The binder covered a polar surface made largely of loops, with histidines, glutamines and charged residues set among a few aromatic side chains. That surface belonged to purine nucleoside phosphorylase from Halobacillus, and the binder was a helical miniprotein of 71 residues. Every structure and every effect on binding described here was computed, not measured.

Target sequence: MHEPFKAETLRQYSCFTNHENIIAGLTTRQGGHSERPFNTLNMGLHVQDESDTVLRNRKELAQETGFPLENWIIGEQIHDIRVKVAGNGEKGKGVFSHESAVAGVDGLITNQPGLLLGAFYADCVPLFFYAPVSGWIGIAHAGWKGTVRNMVSQMIGHLTEQGCSIEEIELVIGPCISEEHYEVDQRVYDQIPMGFQGESAVPVSSGKYKLDLKKLNESMALKSGLHKENVRVSGLCTYEEENLFYSHRRDQGQTGRMLGFIGLKG

Starting binder: MVDDMSDEELDKLSQQLNSNENHKEFLSGLSDDDANFFLDYSQDGSAKSLDEEELEAFKEIMKKFLEFQKQ

Backbone model:
Amino acid sequence: MHEPFKAETLRQYSCFTNHENIIAGLTTRQGGHSERPFNTLNMGLHVQDESDTVLRNRKELAQETGFPLENWIIGEQIHDIRVKVAGNGEKGKGVFSHESAVAGVDGLITNQPGLLLGAFYADCVPLFFYAPVSGWIGIAHAGWKGTVRNMVSQMIGHLTEQGCSIEEIELVIGPCISEEHYEVDQRVYDQIPMGFQGESAVPVSSGKYKLDLKKLNESMALKSGLHKENVRVSGLCTYEEENLFYSHRRDQGQTGRMLGFIGLKG
Amino acid sequence: MVDDMSDEELDKLSQQLNSNENHKEFLSGLSDDDANFFLDYSQDGSAKSLDEEELEAFKEIMKKFLEFQKQ
Repeated sequence: MHEPFKAETLRQYSCFTNHENIIAGLTTRQGGHSERPFNTLNMGLHVQDESDTVLRNRKELAQETGFPLENWIIGEQIHDIRVKVAGNGEKGKGVFSHESAVAGVDGLITNQPGLLLGAFYADCVPLFFYAPVSGWIGIAHAGWKGTVRNMVSQMIGHLTEQGCSIEEIELVIGPCISEEHYEVDQRVYDQIPMGFQGESAVPVSSGKYKLDLKKLNESMALKSGLHKENVRVSGLCTYEEENLFYSHRRDQGQTGRMLGFIGLKG
Repeated sequence: MVDDMSDEELDKLSQQLNSNENHKEFLSGLSDDDANFFLDYSQDGSAKSLDEEELEAFKEIMKKFLEFQKQ
């Protein structure tokens, strides 16, 4: 078992560290300026934190990654499965206001150096993609809805449309809420495609299940054709690691957001 | 009132719930299923992403929240 995420600084855990051409990671809740309940490194403008404070937090990360804020690109994240091929025309979208985010998308891909693709998390699954031969990167937000509608397959499909071969695509599934803490009802369970239900969801009482979003996304990635050696899954649980990560389920909605990010170095 | 709200108005009401100083008390008054449904929705969700049955369930929760605020 090899944890794909490593502590990089106080503010971030990094993945894809074996690839020098890119940066990729997930922020922690530490090293920022936000006050309770967003203490301290809230990255989301769409929660009830002070906008100037969030922008200060984002500037701290921009300095660490070397990608200036005006080069960040952020999707709206509406719990759907739409993907945008991002380029220089999307620079700065979602960065200084939520209203300017790339509309209606939960996934972003690019081959343009110097752009930082970003998405927000507090329990939902970060999906990080890299195609090192073709030079494409991607990030997606997958909650249970995006997961059961196969957000992973959508990302892979868009990458292959850009010329990436399936064999080169690497996926890292990031820190998120683990099965032990993610109880769902029959309504959610019934939407899991039949072939994935048994391995991803365990009944705990009548009409209640513990859902393993990490395993479900992994299984869907393998079914979509990714090679097993190219899929890595984080063991970190956002619910359990309360000093490191925000968790929406743990804090009953009053919490901040981590930023997941990926960028091609210039 | 709630039944006539736009998606944007519903999202704003949901934000008011999330920032309410008594929101834990409100959530504790919901069934476990309704509380979990709301929490899943409010993880950066939007009313425009809800299907018809989900939207109706969401509106019922928002009606309960408005009554709760009157206390």

In the starting model, binder residues N18, N20 and H23 met the target loop running from Q252 to Q254. Helix 3 lay against the target's W144, Y182, H248 and R249, and the binder loop after it reached target H46, H79 and R257. Each variant was made from and compared with the baseline, the best design up to that point.

H23T, in helix 2, left the prediction about level. The histidine had rested against target Q252 and Q254, hydrogen bonding to both, whereas threonine kept only the bond to Q254. Binder L27 settled against Q252, perhaps making up the difference. The substitution was not kept.

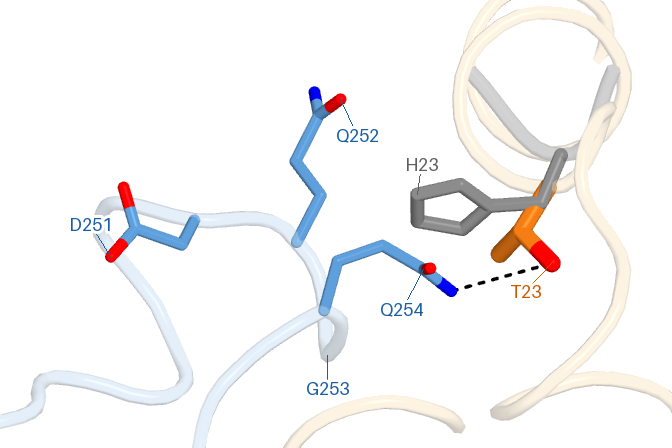
H23T beside target Q252 and Q254, with the old side chain in gray, the new one in orange and target residues in blue. Each close-up shows one of several predicted models, with close polar atoms joined by dashes; a bond that most other predictions lack is treated as absent in the text.

H23N+L27T came out behind in the prediction. Both positions had faced target Q252, although L27 only grazed it. Neither new residue could be placed reliably, so the contacts offered no explanation, and the baseline stood.

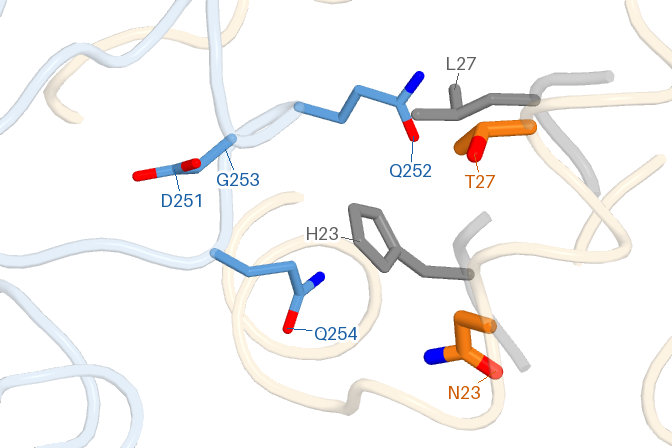
H23N+L27T with target residues D251 to Q254.

For L39Y+Q43T, the predicted effect was strongly negative. Binder L39, in helix 3, had leaned on target H248 and Q252, and Q43, in the next loop, on C124 and H248. The variant's pose was uncertain. A bulky ring or a short, branched threonine might have fitted poorly near H248, but neither could be singled out.

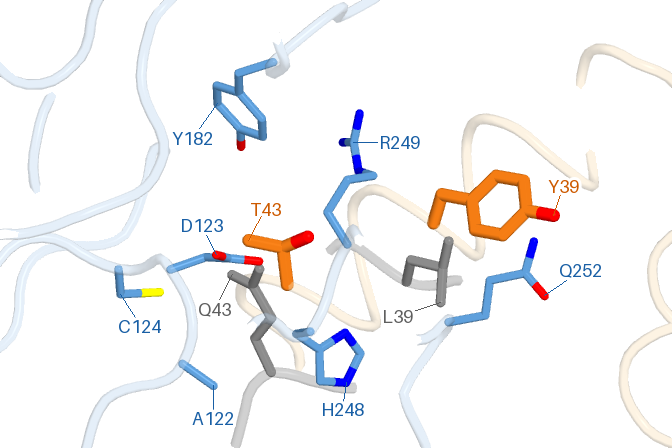
L39Y+Q43T near target C124, H248 and Q252.

D44M made little difference to predicted binding and was set aside. This loop aspartate had formed a salt bridge with target R257 and a hydrogen bond with H46. Methionine instead lay against target H79 and K145 and bonded to H79 through its backbone, while binder D40 lost touch with target W144. The new contacts seemed roughly to repay the old.

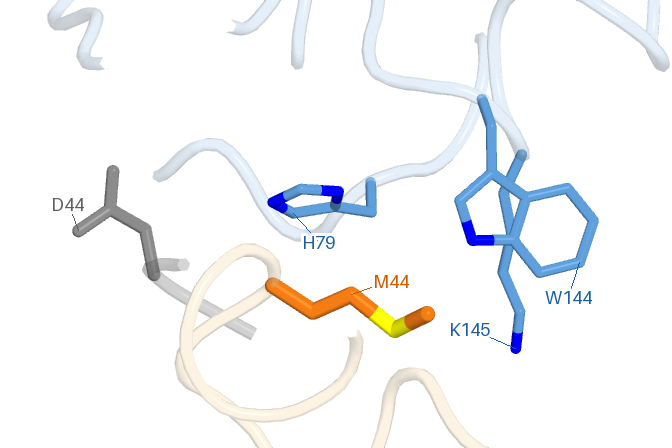
D44M near target H79, W144 and K145, with the old binder laid onto the new pose.

S19A, in helix 1, was also neutral in the prediction. Serine had only brushed target Q48 and Q254. Alanine sat against Q48, and binder S46 picked up target I78, but these additions apparently counted for little, and serine stayed.

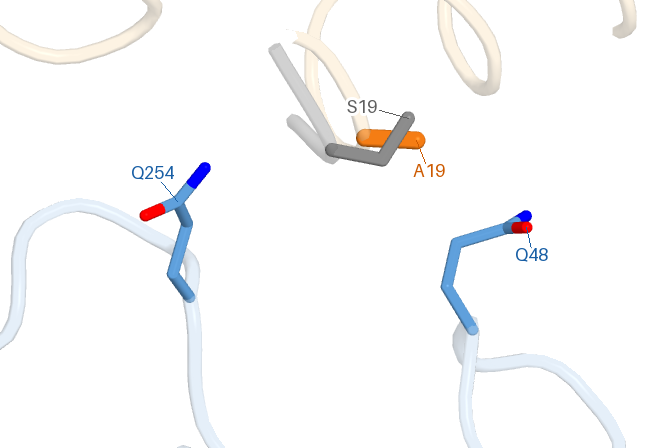
S19A with target Q48 and Q254.

H23N was expected to enhance affinity, and it became the baseline. The contacts did not explain the gain, since asparagine gave up the histidine's hydrogen bonds and merely skimmed target Q254 in this model. Binder N18 traded its backbone bond to Q254 for contact with G253, and S46 met target I78. Because H23N helped alone, the earlier setback with H23N+L27T pointed to L27T.

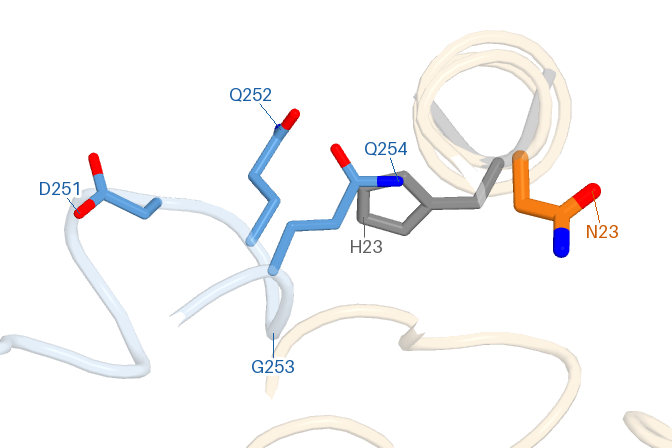
H23N alongside target Q252, G253 and Q254.

Y41H+S46G fell behind this new baseline in the prediction. Tyrosine had made no lasting contact, and histidine scarcely reached target W144 and K145. Glycine gave up the serine's contact with target I78. Binder Q43 and D44 gained backbone bonds to target H79, but D40 came away from W144 and Y182, which may have been the greater cost.

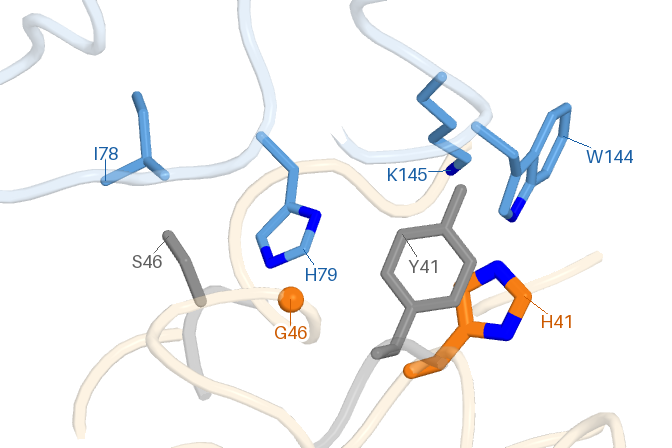
Y41H+S46G among target I78, H79, W144 and K145.

N36L was expected to reduce affinity sharply. This helix 3 asparagine had rested on target R249, whereas leucine lay against E183, V184, D185 and K208. Meanwhile, binder L39 stopped packing against target H248, and D40 lost Y182. A nonpolar side chain among mostly charged neighbors probably made a poor exchange for those interactions, even though it touched more of the target.

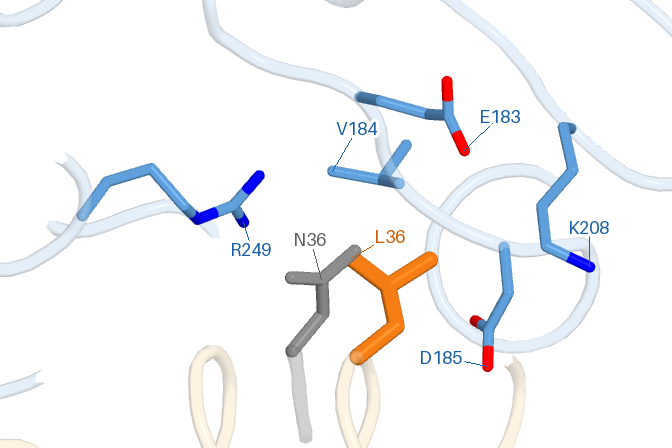
N36L with target E183, V184, D185, K208 and R249.

K48V+S49N came out far behind in the prediction. Valine removed the binder lysine's salt bridge to target E76 and put nothing steady in its place. Asparagine preserved the serine's hydrogen bonds to target I78 and K145, though not its contact with H79. The lost charge pair was a plausible cause, but K48V was never tried alone.

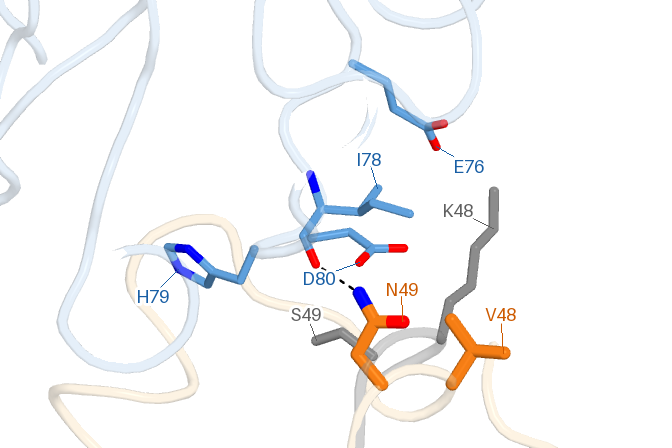
K48V+S49N beside target E76, I78 and H79.

Q43N+S49N had a positive predicted effect, and both substitutions joined H23N in the baseline. Binder Q43 had touched target A122, C124 and H248 and bonded to R257 through its backbone. Asparagine, one carbon shorter, stayed against H248 and hydrogen bonded to R257 and the backbone of A122, while its own backbone bonded to H79. Binder N49 again kept the serine's hydrogen bonds. A better fit for the shorter amide at 43 was the natural inference, although the gain belonged to the pair.

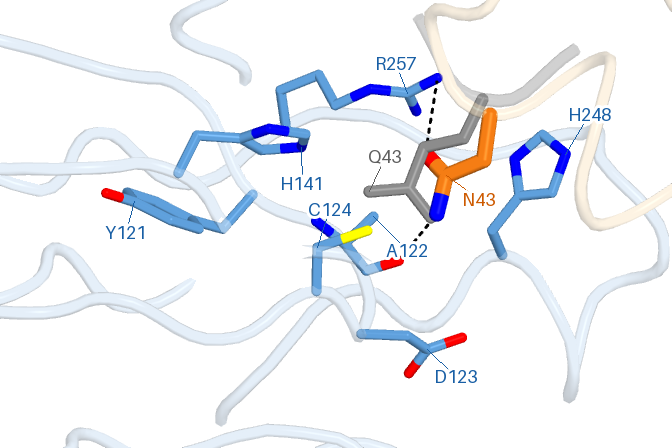
Q43N among target A122, C124, H248 and R257.

N18I came out ahead in the prediction and was carried forward. This helix 1 position had bonded to target Q254 through its backbone, so the bond could survive a change of side chain. Isoleucine kept it and added contact with target G253. Glycine leaves the main chain exposed, which probably gave the nonpolar side chain a surface to cover.

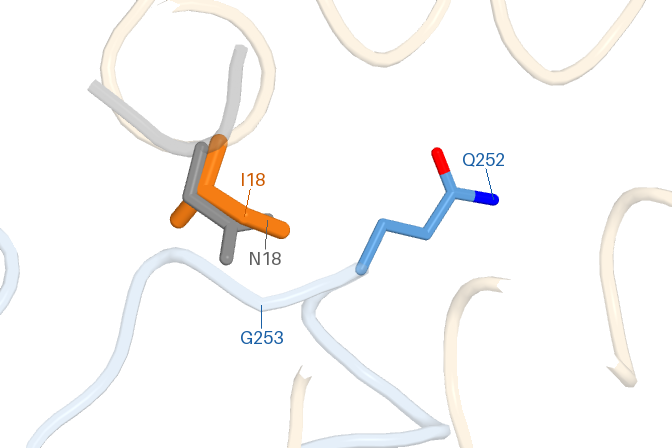
N18I next to target Q252 and G253.

With L27D, the predicted effect was large and negative. Leucine had by now settled on target Q252, but aspartate found no stable partner. Binder N23, one helical turn away, also lost the hydrogen bonds to Q252 and Q254 that it made in the current baseline. Together with the threonine result, this suggested that a short polar residue could not supply the packing that held helix 2 against the target loop.

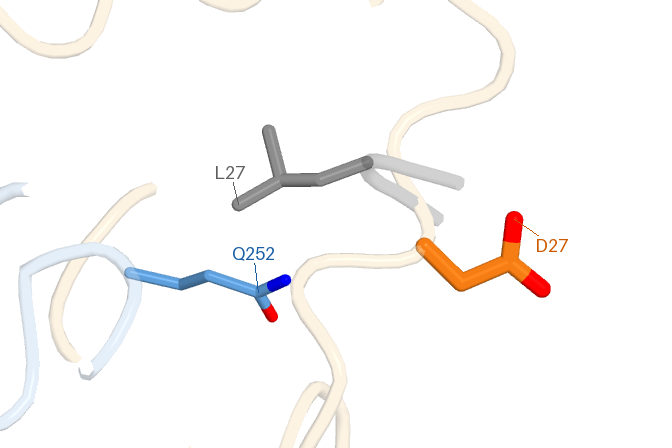
L27D with target Q252.

S42T, in helix 3, was expected to reduce affinity. Serine and threonine both hydrogen bonded to target H248, so that contact did not account for the result. Binder I18 lost its backbone bond to target Q254, while contacts appeared at target Q48 and I78. The extra methyl group may have nudged the binder's position.

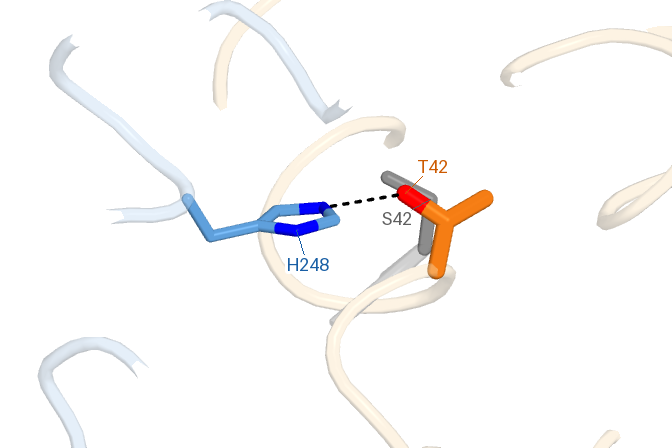
S42T beside target H248.

A35K left expected affinity essentially unchanged. Alanine in helix 3 had had no regular partner, while lysine reached target Q252 and hydrogen bonded to it. Holding a long, flexible side chain still may have cost as much as the bond returned, and the baseline kept alanine.

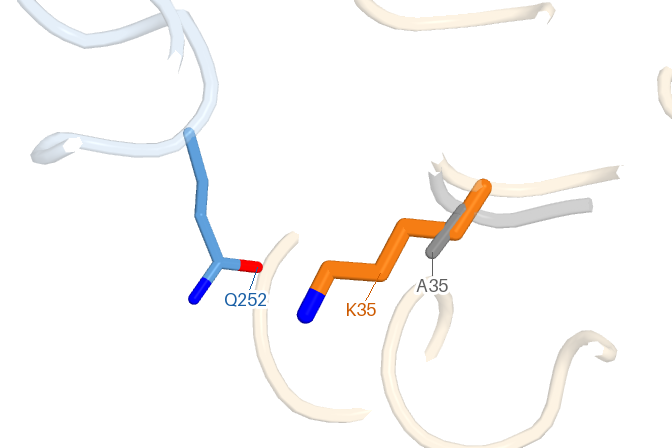
A35K near target Q252.

The prediction put N20S+N43G far behind the baseline. Serine maintained the backbone bond from position 20 to target Q254. Glycine, however, lost the asparagine's bonds to target H79, A122 and R257 and hardly reached H248, while binder D44 lost its bond to target Q77. Emptying this site and loosening the loop seemed the likelier cause, though the substitutions were not tested separately.

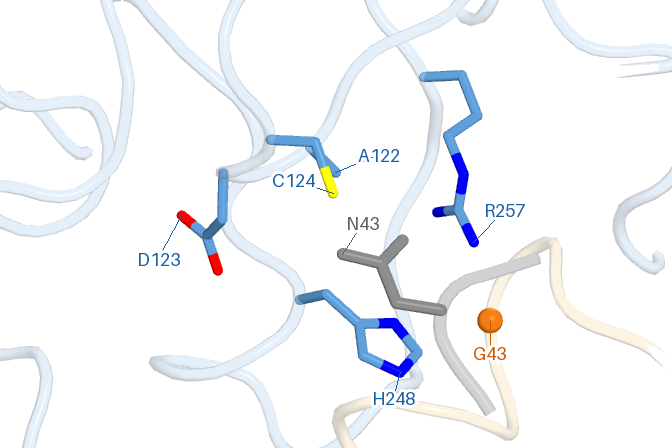
N43G with target A122, C124, H248 and R257.

D40Q+S42Y was expected to reduce affinity greatly. Binder D40 had formed a salt bridge with target R249 and a hydrogen bond with Y182, whereas neutral glutamine bonded to W144 and D185. Tyrosine lost the serine's bond to target H248. The whole binder shifted, and its N23 let go of target Q252 and Q254. The missing charge, the added bulk or both could have displaced helix 3.

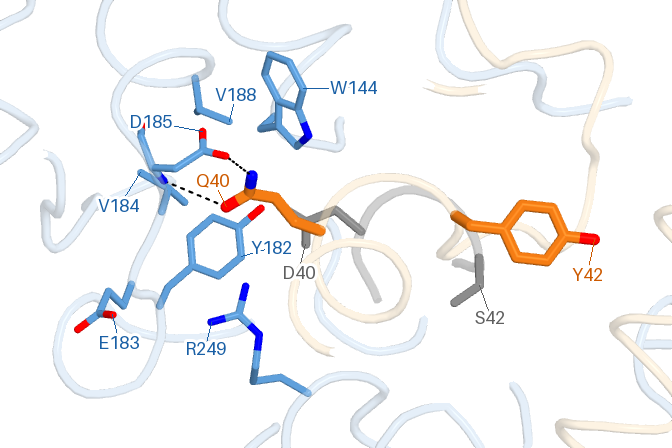
D40Q+S42Y near target W144, Y182, D185 and R249.

D4S had no appreciable predicted effect and was not adopted. Neither residue made lasting contact with the target from this loop near the binder's N terminus. A hydrogen bond appeared between binder Q15 and target Q48, without evident benefit.

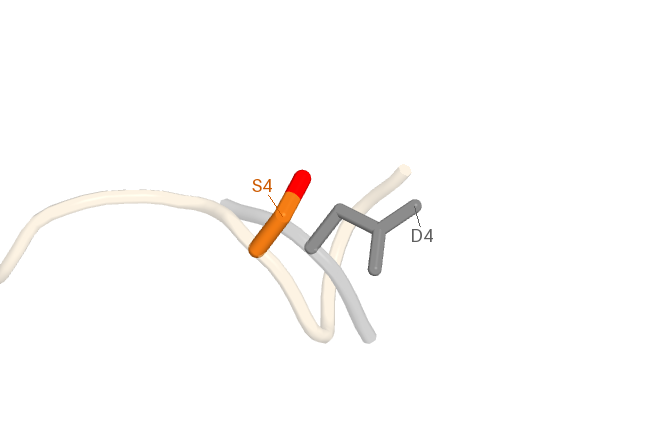
D4S, with no target residue close enough to be drawn.

The best design overall was N18I+H23N+Q43N+S49N. It came out far ahead of the starting binder in the prediction, and its interface was modelled with confidence.

Final binder: MVDDMSDEELDKLSQQLISNENNKEFLSGLSDDDANFFLDYSNDGSAKNLDEEELEAFKEIMKKFLEFQKQ

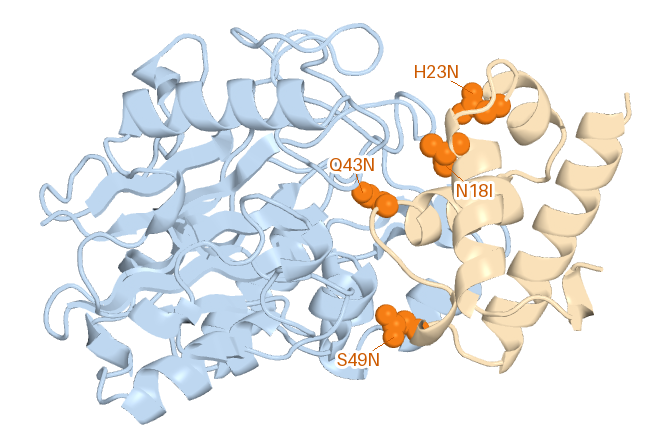
The whole final complex, with the target in pale blue, the binder in pale orange and side chains that differ from the start as orange spheres.

Taken together, the predictions favored a binder that met the target's polar center with short, well-placed polar side chains on helix 3 and the following loop. Binder N36 and D40 engaged target R249, with D40 also holding Y182 and W144, while L39 and a small S42 met H248. Asparagine at 43 bonded to target H79, A122 and R257. The acid at 44 proved replaceable by methionine, whereas lysine at 48 seemed worth keeping, and N49 preserved bonds to target I78 and K145 without a demonstrated benefit of its own. Along the target loop from Q252 to Q254, the models preferred nonpolar residues at binder positions 18 and 27, with asparagine at 23.

The predictions disfavored short polar residues at 27, leucine at 36 and even modest extra bulk at 42, as well as paired changes that removed the charge at 40 or 48 or the amide at 43. New contacts at the edge, as at 19 and 35, brought little predicted gain.